Substitutions in a minibinder against a Mucilaginibacter protein

The target was a BT-3987-like N-terminal domain-containing protein from Mucilaginibacter.

Target sequence: MKRNKFLNHILLACSVLVMFSACRKVPAGDLSNENPTAGTSYIGIPTGMENSNFFDPFTDIKTVNVFTVKKDAANNTDLKKPEKIVLTALPDAITKYNEKNGKSVELLPQSFYTLGTGADITQASSGNLTFAFASGDFSKDFIIKLNGSKLDLSKTYALAYKITSTDGLAIHAASKDTMYAFFSVKNKWDGVYQVTSGTMVDKTNAAFTHPNNWLAVYGISDNGSPTNGPMEYELRTISATQCVLYDNYIFGTVATPITTGTASDNISYYGSFGLILTFDPATNKVVSVTNYYGQPAGNTRYAQLDPSGANVYDPSSKTVTIKYNMCQPSVIADPPFVRTTWDEVWTYKGARE

Starting minibinder: MKEKSEKLQELFNKAAESGKEEDLEAFRAELKEIFGVDVTEEQLEKAAKKMYVEDDDPHVLRKLLFNLVKLGVITLSAYKAAI

Predicted complex (target, then binder):
């Protein structure tokens, strides 16, 4: 009877679960390599083929310049010709985008916005757009008035279009494919943060404990992370007052990194533990933390805010100072079941993409 | 995991549950489809031996793939694109 060593190791290690995927961005298009100097006039989307719009939470109407359509006429005669440019709406492309990129982006319903354009840009009930370029017109912006009261803040919405009719203009090669426009809400704590100081203590495993040198785990980057920079987290908006703590450094999921031994390249994370943070917008206090992975059968881990921490976002320094626990009753027999304590400062480094 | 890697996750789970070599071969074929490299059983065993996994860990495949990065079998960028 053949024995597979890999299958034996994995059989001992596995609980079968389906995981949620992280968001990724797709590069914008490039129009720079086609010029109208050879007698050919072009139409294109110079704003790129992925246009991302991020908003602070809002409930009113916001005017959004979503993308631009530009006519590059080869000569003055061609500039004076009127054209109707049709962009076909492609809601099925959003489904394919999700499949390819591990995302759950939703179509932005037409009922969530009105047009902020003049009569020269019209939209059919299918979502298709018609851009009427009059004589001398060379650039038109698709502008919408987006109703924030209809948005689910935990969702990213999208529109997708393709240029399908041009009245004889050539289409720039970079603009021939599907163009995507994305719409996401980011609360005031959303962003990229580095862990700039802190400690971690695991009561059950000394190799996981970093009481005076948590930065040694971050400062020794075996995977080519830039500089002595600490590991990067993202605080990702899931509601007006909540973020998840996303490990942007290596693992690309909601996680808190650990080491599993003495070598600097033994980086891992607790698999059934990760944070949802709830903030008070008036005081910027972290008022609670919960375990993103919940409490399914076989997971006794839960998150607990440690009241001895400052547990606050400071808008002047753009830092989060937080102390929190992983409690695990299956491992720590006595209340309050604290296994691991983090005591950290996270410093804002910029907007997430 | 990205949607493109959902089949990889299903094949991993099946191989882990069944212990059958044909299911491992299907998993290895999907690894080749996603990463463009032939990941051997010896490389998979080496990656699996050092994984930290406790309780109902939802990330066993993700941790396996990261250990393949550390072994130089797949690139960090390919890993990040798949997860």
């Amino acid at each position: 009877m053949k024995r597979n060593k890999f299958l034996n190791h994995i059989l001992l290690a596995c609980s079968v679960l389906v995981m949620f995927s992280a968001c990724r961005k797709v590069p914008a298009g490039d129009l720079s390599n086609e010029n109208p100097t050879a007698g050919t006039s072009y139409i294109g989307i110079p704003t790129g083929m992925e246009n991302s719009n991020f908003f602070d939470p809002f409930t009113d109407i916001k005017t959004v310049n979503v993308f631009t359509v530009k006519k590059d006429a080869a000569n003055n005669t061609d500039l004076k010709k009127p054209e109707k440019i049709v962009l076909t709406a492609l809601p099925d492309a959003i489904t394919k985008y999700n499949e390819k990129n591990g995302k759950s982006v939703e179509l932005l319903p037409q009922s969530f916005y009105t047009l902020g354009t003049g009569a020269d840009i019209t939209q059919a009930s299918s979502g298709n757009l018609t851009f009427a370029f009059a004589s001398g017109d060379f650039s038109k912006d698709f502008i919408i008035k987006l109703n924030g009261s209809k948005l689910d803040l935990s969702k990213t919405y999208a529109l997708a279009y393709k240029i399908t009719s041009t009245d004889g203009l050539a289409i720039h090669a970079a603009s021939k494919d599907t163009m995507y426009a994305f719409f996401s809400v980011k609360n005031k704590w959303d962003g990229v943060y580095q862990v700039t100081s802190g400690t971690m203590v695991d009561k059950t495993n000394a190799a996981f404990t970093h009481p005076n040198n948590w930065l040694a785990v971050y400062g020794i980057s075996d995977n080519g992370s830039p500089t002595n920079g600490p590991m990067e987290y993202e605080l990702r908006t899931i509601s007006a007052t909540q973020c998840v703590l996303y490990d942007n450094y290596i693992f690309g999921t909601v996680a808190t990194p650990i080491t599993t031994g003495t070598a600097s390249d033994n980086i891992s994370y607790y698999g059934s533990f990760g944070l949802i943070l709830t903030f008070d917008p008036a005081t910027n206090k972290v008022v609670s933390v919960t375990n993103y992975y919940g409490q399914p059968a076989g997971n006794t881990r839960y998150a607990q805010l440690d009241p001895s921490g400052a547990n606050v976002y400071d808008p002047s320094s753009k830092t989060v100072t937080i102390k929190y626990n992983m409690c695990q009753p299956s491992v720590i027999a006595d209340p309050p079941f604290v296994r691991t304590t983090w005591d950290e400062v996270w410093t804002y480094k910029g907007a997430r993409e | 995991m990205k949607e493109k890697s959902e089949k990889l996750q299903e094949l991993f789970n099946k191989a882990a549950e069944s212990g059958k070599e044909e299911d491992l071969e299907a998993f290895r074929a999907e690894l080749k489809e996603i990463f463009g490299v032939d990941v051997t059983e010896e490389q998979l065993e080496k990656a699996a031996k050092k994984m930290y996994v406790e309780d109902d860990d939802p990330h066993v495949l993700r941790k396996l793939l990261f250990n393949l990065v550390k072994l130089g079998v797949i690139t960090l960028s390919a890993y990040k694109a798949a997860i």

Every structure and every effect on binding described here was computed, and none was measured.

The first variant combined E21Y and R62L. Binder E21 only grazed target N4 and L7, while R62 hydrogen-bonded to the backbone of target F251 and G252 and lay against T253. The pair was predicted to destabilize the complex severely, and no reliable binding pose emerged. Leucine cannot donate side-chain hydrogen bonds, which may explain the loss, although the tyrosine could also have contributed.

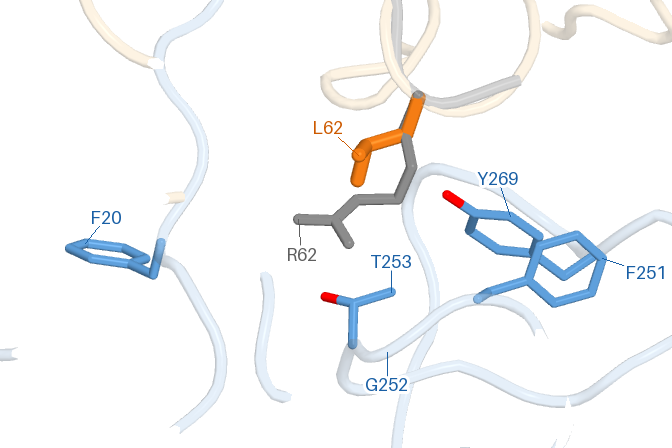
R62L laid onto the earlier pose, with the old side chain gray, the new one orange, and target residues, including F251, G252 and T253, blue. Throughout, dashed lines are the polar contacts of just the one model drawn; the text counts only contacts that most of the models share.

Next came E54R, at a binder loop glutamate that formed salt bridges with target R301 and R339. Computed binding went down sharply, and the variant could not be placed with confidence. Reversing the charge beside those arginines probably turned attraction into repulsion.

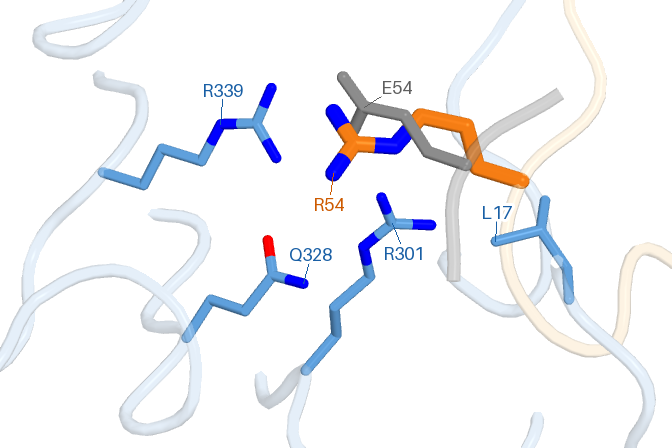
E54R with target R301, Q328 and R339.

H59E replaced a histidine in the same loop that rested against target T253, Y269 and Y293 and hydrogen-bonded to the tyrosines. It was expected to reduce affinity greatly, leaving the pose uncertain. Glutamate likely lost the ring's packing and brought a charge into a site that could not balance it.

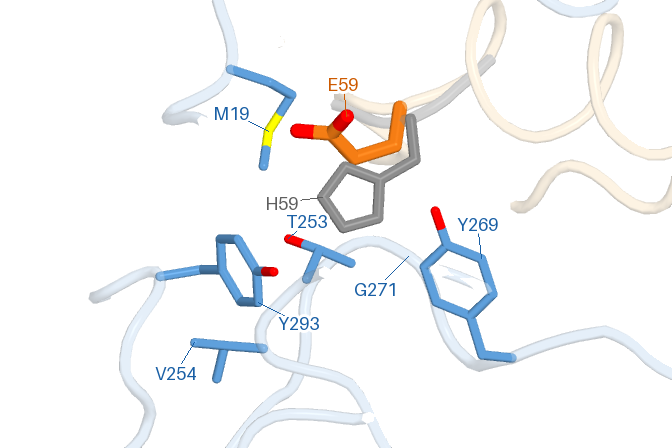
H59E laid onto the earlier pose, with target T253, Y269 and Y293.

Y52A was then paired with I83R. Binder Y52 nestled against target F208, I258, T260 and Y270 and hydrogen-bonded to R301, while the C-terminal I83 touched target F251. This variant was predicted to bind far more weakly and had no dependable pose. Either losing the aromatic ring or putting a charge beside F251 could have been responsible.

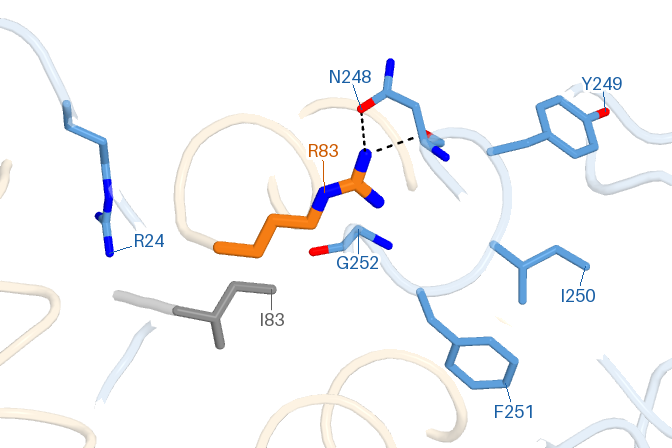
I83R with target Y249, I250, F251 and G252.

Another variant joined Y52A, which removed that same ring, to A47V, at a third-helix position with no consistent target contact. The combination was predicted to be very harmful, and its placement was unresolved. The shared loss of Y52 was the simplest explanation for both results, though Y52A was never tried alone.

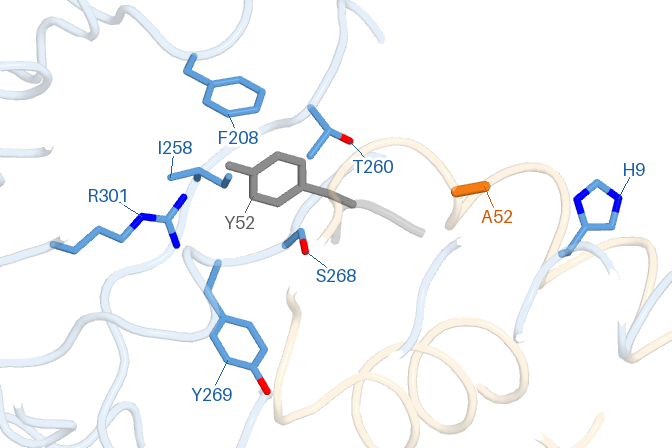
Y52A laid onto the earlier pose, with target F208, I258, T260 and R301.

I83T, on its own, changed the terminal isoleucine that leaned on target F251. It was expected to enhance affinity, and this variant became the running best. The threonine hardly reached F251, but binder Y79 now lay against that residue and hydrogen-bonded to its backbone, while binder D57 lost contact with target G271. A smaller terminal side chain may have made room for the tyrosine.

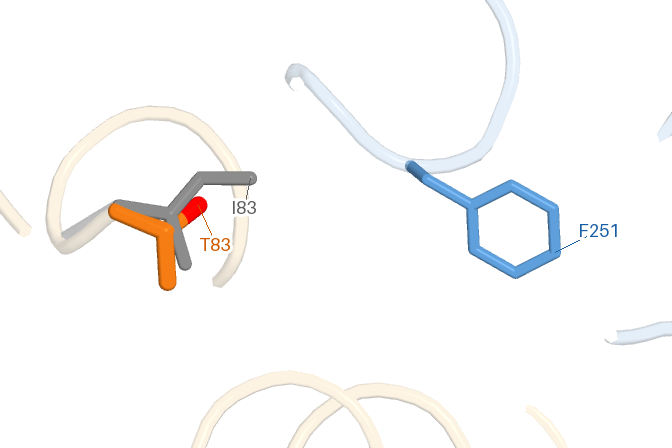
I83T with target F251, the old binder laid onto the new pose.

With T83 carried forward, Y79N replaced that fifth-helix tyrosine, which both packed and hydrogen-bonded at target F251. Computed binding fell steeply, and no convincing pose was found. Asparagine can form hydrogen bonds, but it was probably too short to reach the same backbone and offered no ring for packing.

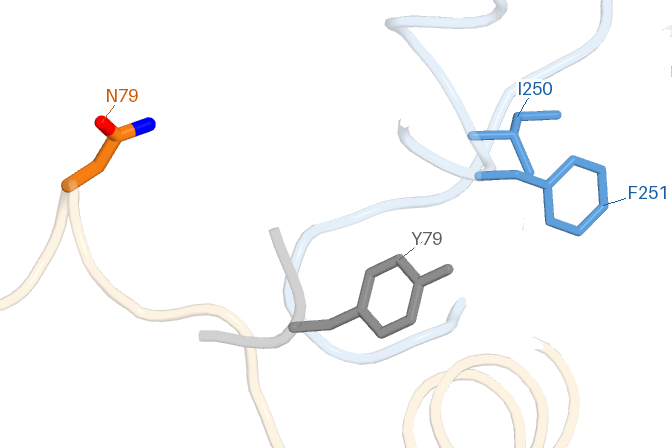
Y79N laid onto the earlier pose, with target I250 and F251.

P58E altered a binder loop proline that sat against target S272 and Y293. The variant was predicted to bind more weakly than the running best. Glutamate only brushed those residues, and the pose shifted. Binder Y52 traded its hydrogen bond with target R301 for one with R339, and binder D55 lost its bond to target Q328, although binder D56 gained a salt bridge with R301. Proline's compact, rigid ring probably helped to hold the loop in position.

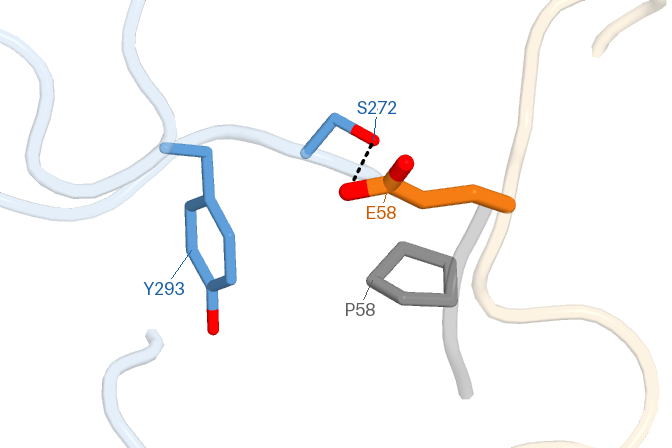
P58E with target S272 and Y293.

In the fourth helix, F66W enlarged a phenylalanine lying against target I220, I250 and F251. A large reduction in affinity was expected. Tryptophan touched the same residues, so the local contacts did not explain the result. Farther away, binder Y52 and D55 lost their hydrogen bonds to target R301 and Q328, suggesting that the bulkier ring disturbed the seating of the loop.

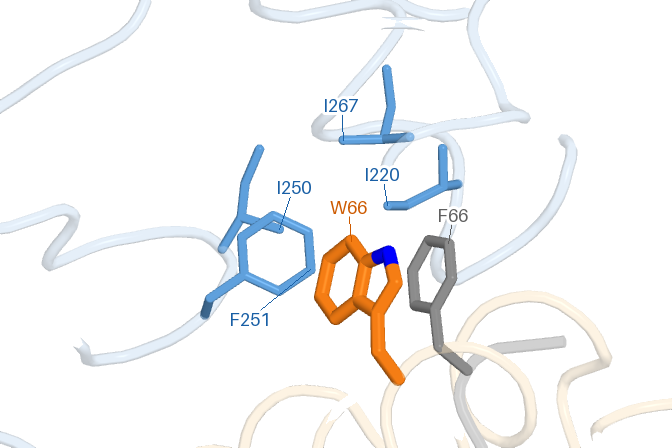
F66W with target I220, I250, F251 and I267.

D55E lengthened the loop aspartate that hydrogen-bonded to target Q328. The substitution was predicted to stabilize the complex and joined I83T in the running best. Glutamate kept the Q328 bond, added bonds to target S330 and to the side chain and backbone of T300, and lay along N299 and R301. Binder D57 and H59 also made contact with target G271. An extra methylene apparently carried the same charge to polar partners that aspartate could not reach.

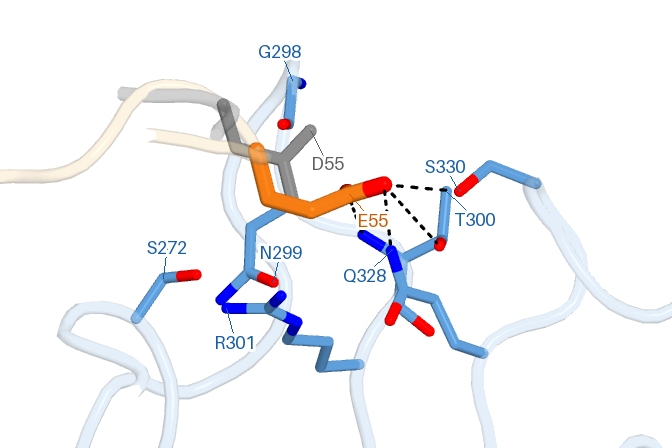
D55E with target N299, T300, R301, Q328 and S330.

H59F and L76Y were then tried together. Binder H59 packed and hydrogen-bonded at target Y269, G271 and Y293, while L76, in the fifth helix, touched target D222 and made a backbone hydrogen bond with it. Computed binding went down. In a shifted pose, F59 lay against target F251, T253, G271 and Y293 without hydrogen bonds, and Y76 bonded to the backbone of target Y249. Binder Y52 lost contact with target Y269 and Y270. Losing the histidine's polar bonds was a plausible cause, but this variant could not separate the substitutions.

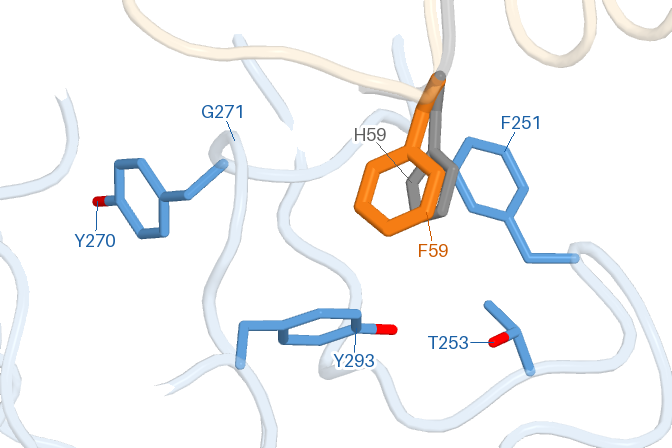
H59F with target F251, T253, G271 and Y293, the old binder laid onto the new pose.

H59F alone changed the same histidine, with its bonds to target Y269, G271 and Y293, and left L76 in place. It was predicted to be harmful. The phenylalanine made much the same contacts as before, plus target A255, and again the pose moved and binder Y52 left target Y269 and Y270. Taken with H59E, this suggested that the site needed a ring and hydrogen bonding in the same side chain.

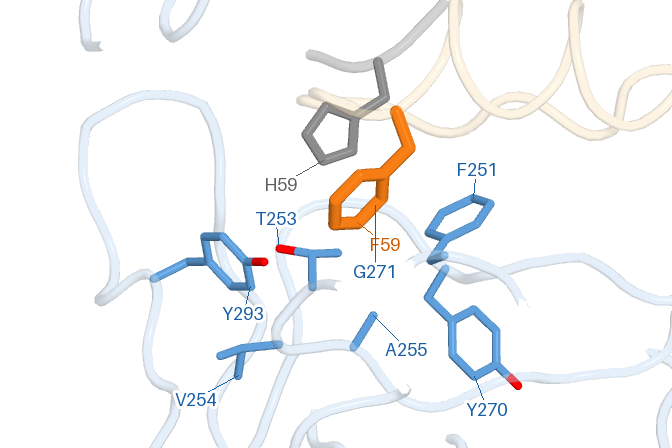
H59F with target F251, T253, A255, G271 and Y293.

M51R changed a methionine at the start of the binder loop that scarcely met target I10. The variant was predicted to bind much more weakly. Arginine merely skimmed target H9, I10 and A13, while binder V53 lost contact with A13 and binder H59 lost its bond to target G271. A charge beside this largely nonpolar stretch may have been unfavorable, though such light contacts did not fully explain so large an effect.

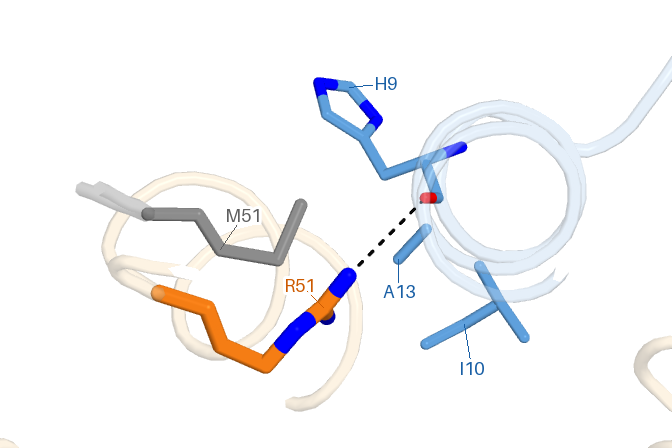
M51R with target H9, I10 and A13.

The next variant carried Y52L and K80M. Binder Y52 lay against target F208, I258, Y269 and Y270 and bonded to R301, while K80 bonded to the backbone of target N248 and Y249 and touched I250. Together they were predicted to destabilize the complex strongly. L52 kept only F208, M80 just grazed I250, and binder E54 lost its salt bridge with R301. Both replacements removed hydrogen-bonding groups, so either could have mattered.

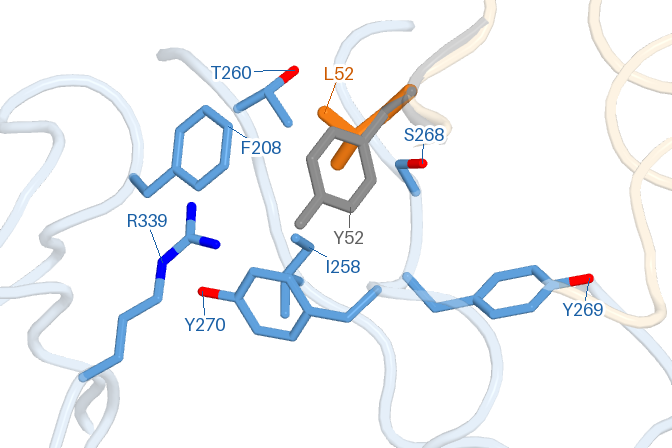
Y52L with target F208, I258, Y269 and Y270.

L76Y was also combined with A78G. Binder L76 touched and backbone-bonded to target D222, whereas A78 had no lasting target contact. This variant was predicted to bind more tightly and became the running best. Y76 kept the D222 interactions, reached target I220, and hydrogen-bonded to the backbone of Y249 and I250, while G78 stayed clear of the target. Binder K80 gave up its bond to Y249, and binder H59 gained one to target T253. Tyrosine's ring and hydroxyl offered a likely explanation, but neither substitution was tested alone, and glycine may have helped the helix adjust.

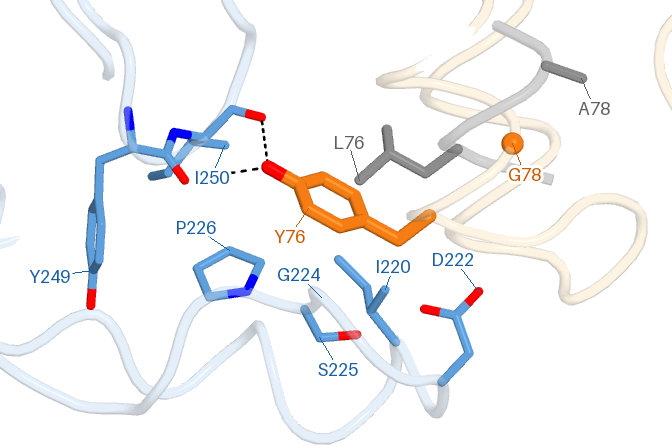
L76Y and A78G with target I220, D222, Y249 and I250.

That last variant was the best overall, carrying D55E, L76Y, A78G and I83T. It was predicted to bind far more tightly than the starting design, with a confidently modelled interface.

Final minibinder: MKEKSEKLQELFNKAAESGKEEDLEAFRAELKEIFGVDVTEEQLEKAAKKMYVEEDDPHVLRKLLFNLVKLGVITYSGYKAAT

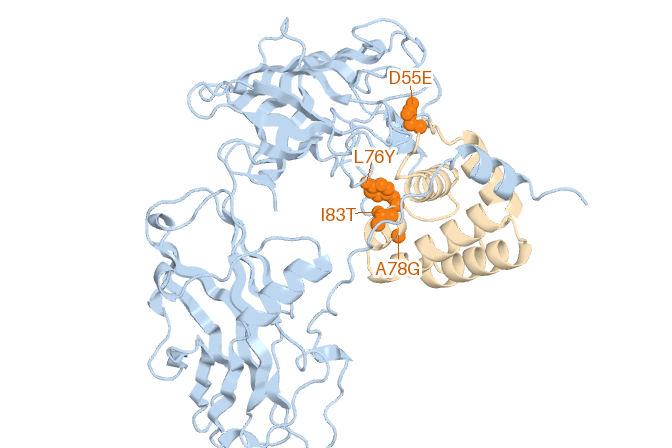
The final complex, with the target pale blue, the binder pale orange, and side chains that differ from the start as orange spheres.

For this target, the predictions favored a binder loop with an acidic residue at 54 facing target R301 and R339, and the longer glutamate at 55 reaching target T300, Q328 and S330. They favored proline at 58 and histidine at 59 near target Y293 and, less certainly, tyrosine at 52 against target F208, Y269 and Y270.

Around target I220 and Y249 to F251, they favored phenylalanine at binder position 66, tyrosine at 79, a small threonine at 83, and tyrosine at 76 together with glycine at 78. Binder R62 and K80 supplied hydrogen bonds to the target backbone, though neither was changed alone. Nonpolar binder residues such as F12, L24 and L44 covered the target's N-terminal helix, but went untested. The predictions argued against a positive charge at 51 or 54, glutamate at 58 or 59, a purely nonpolar ring at 59, extra bulk at 66, and a short polar side chain at 79.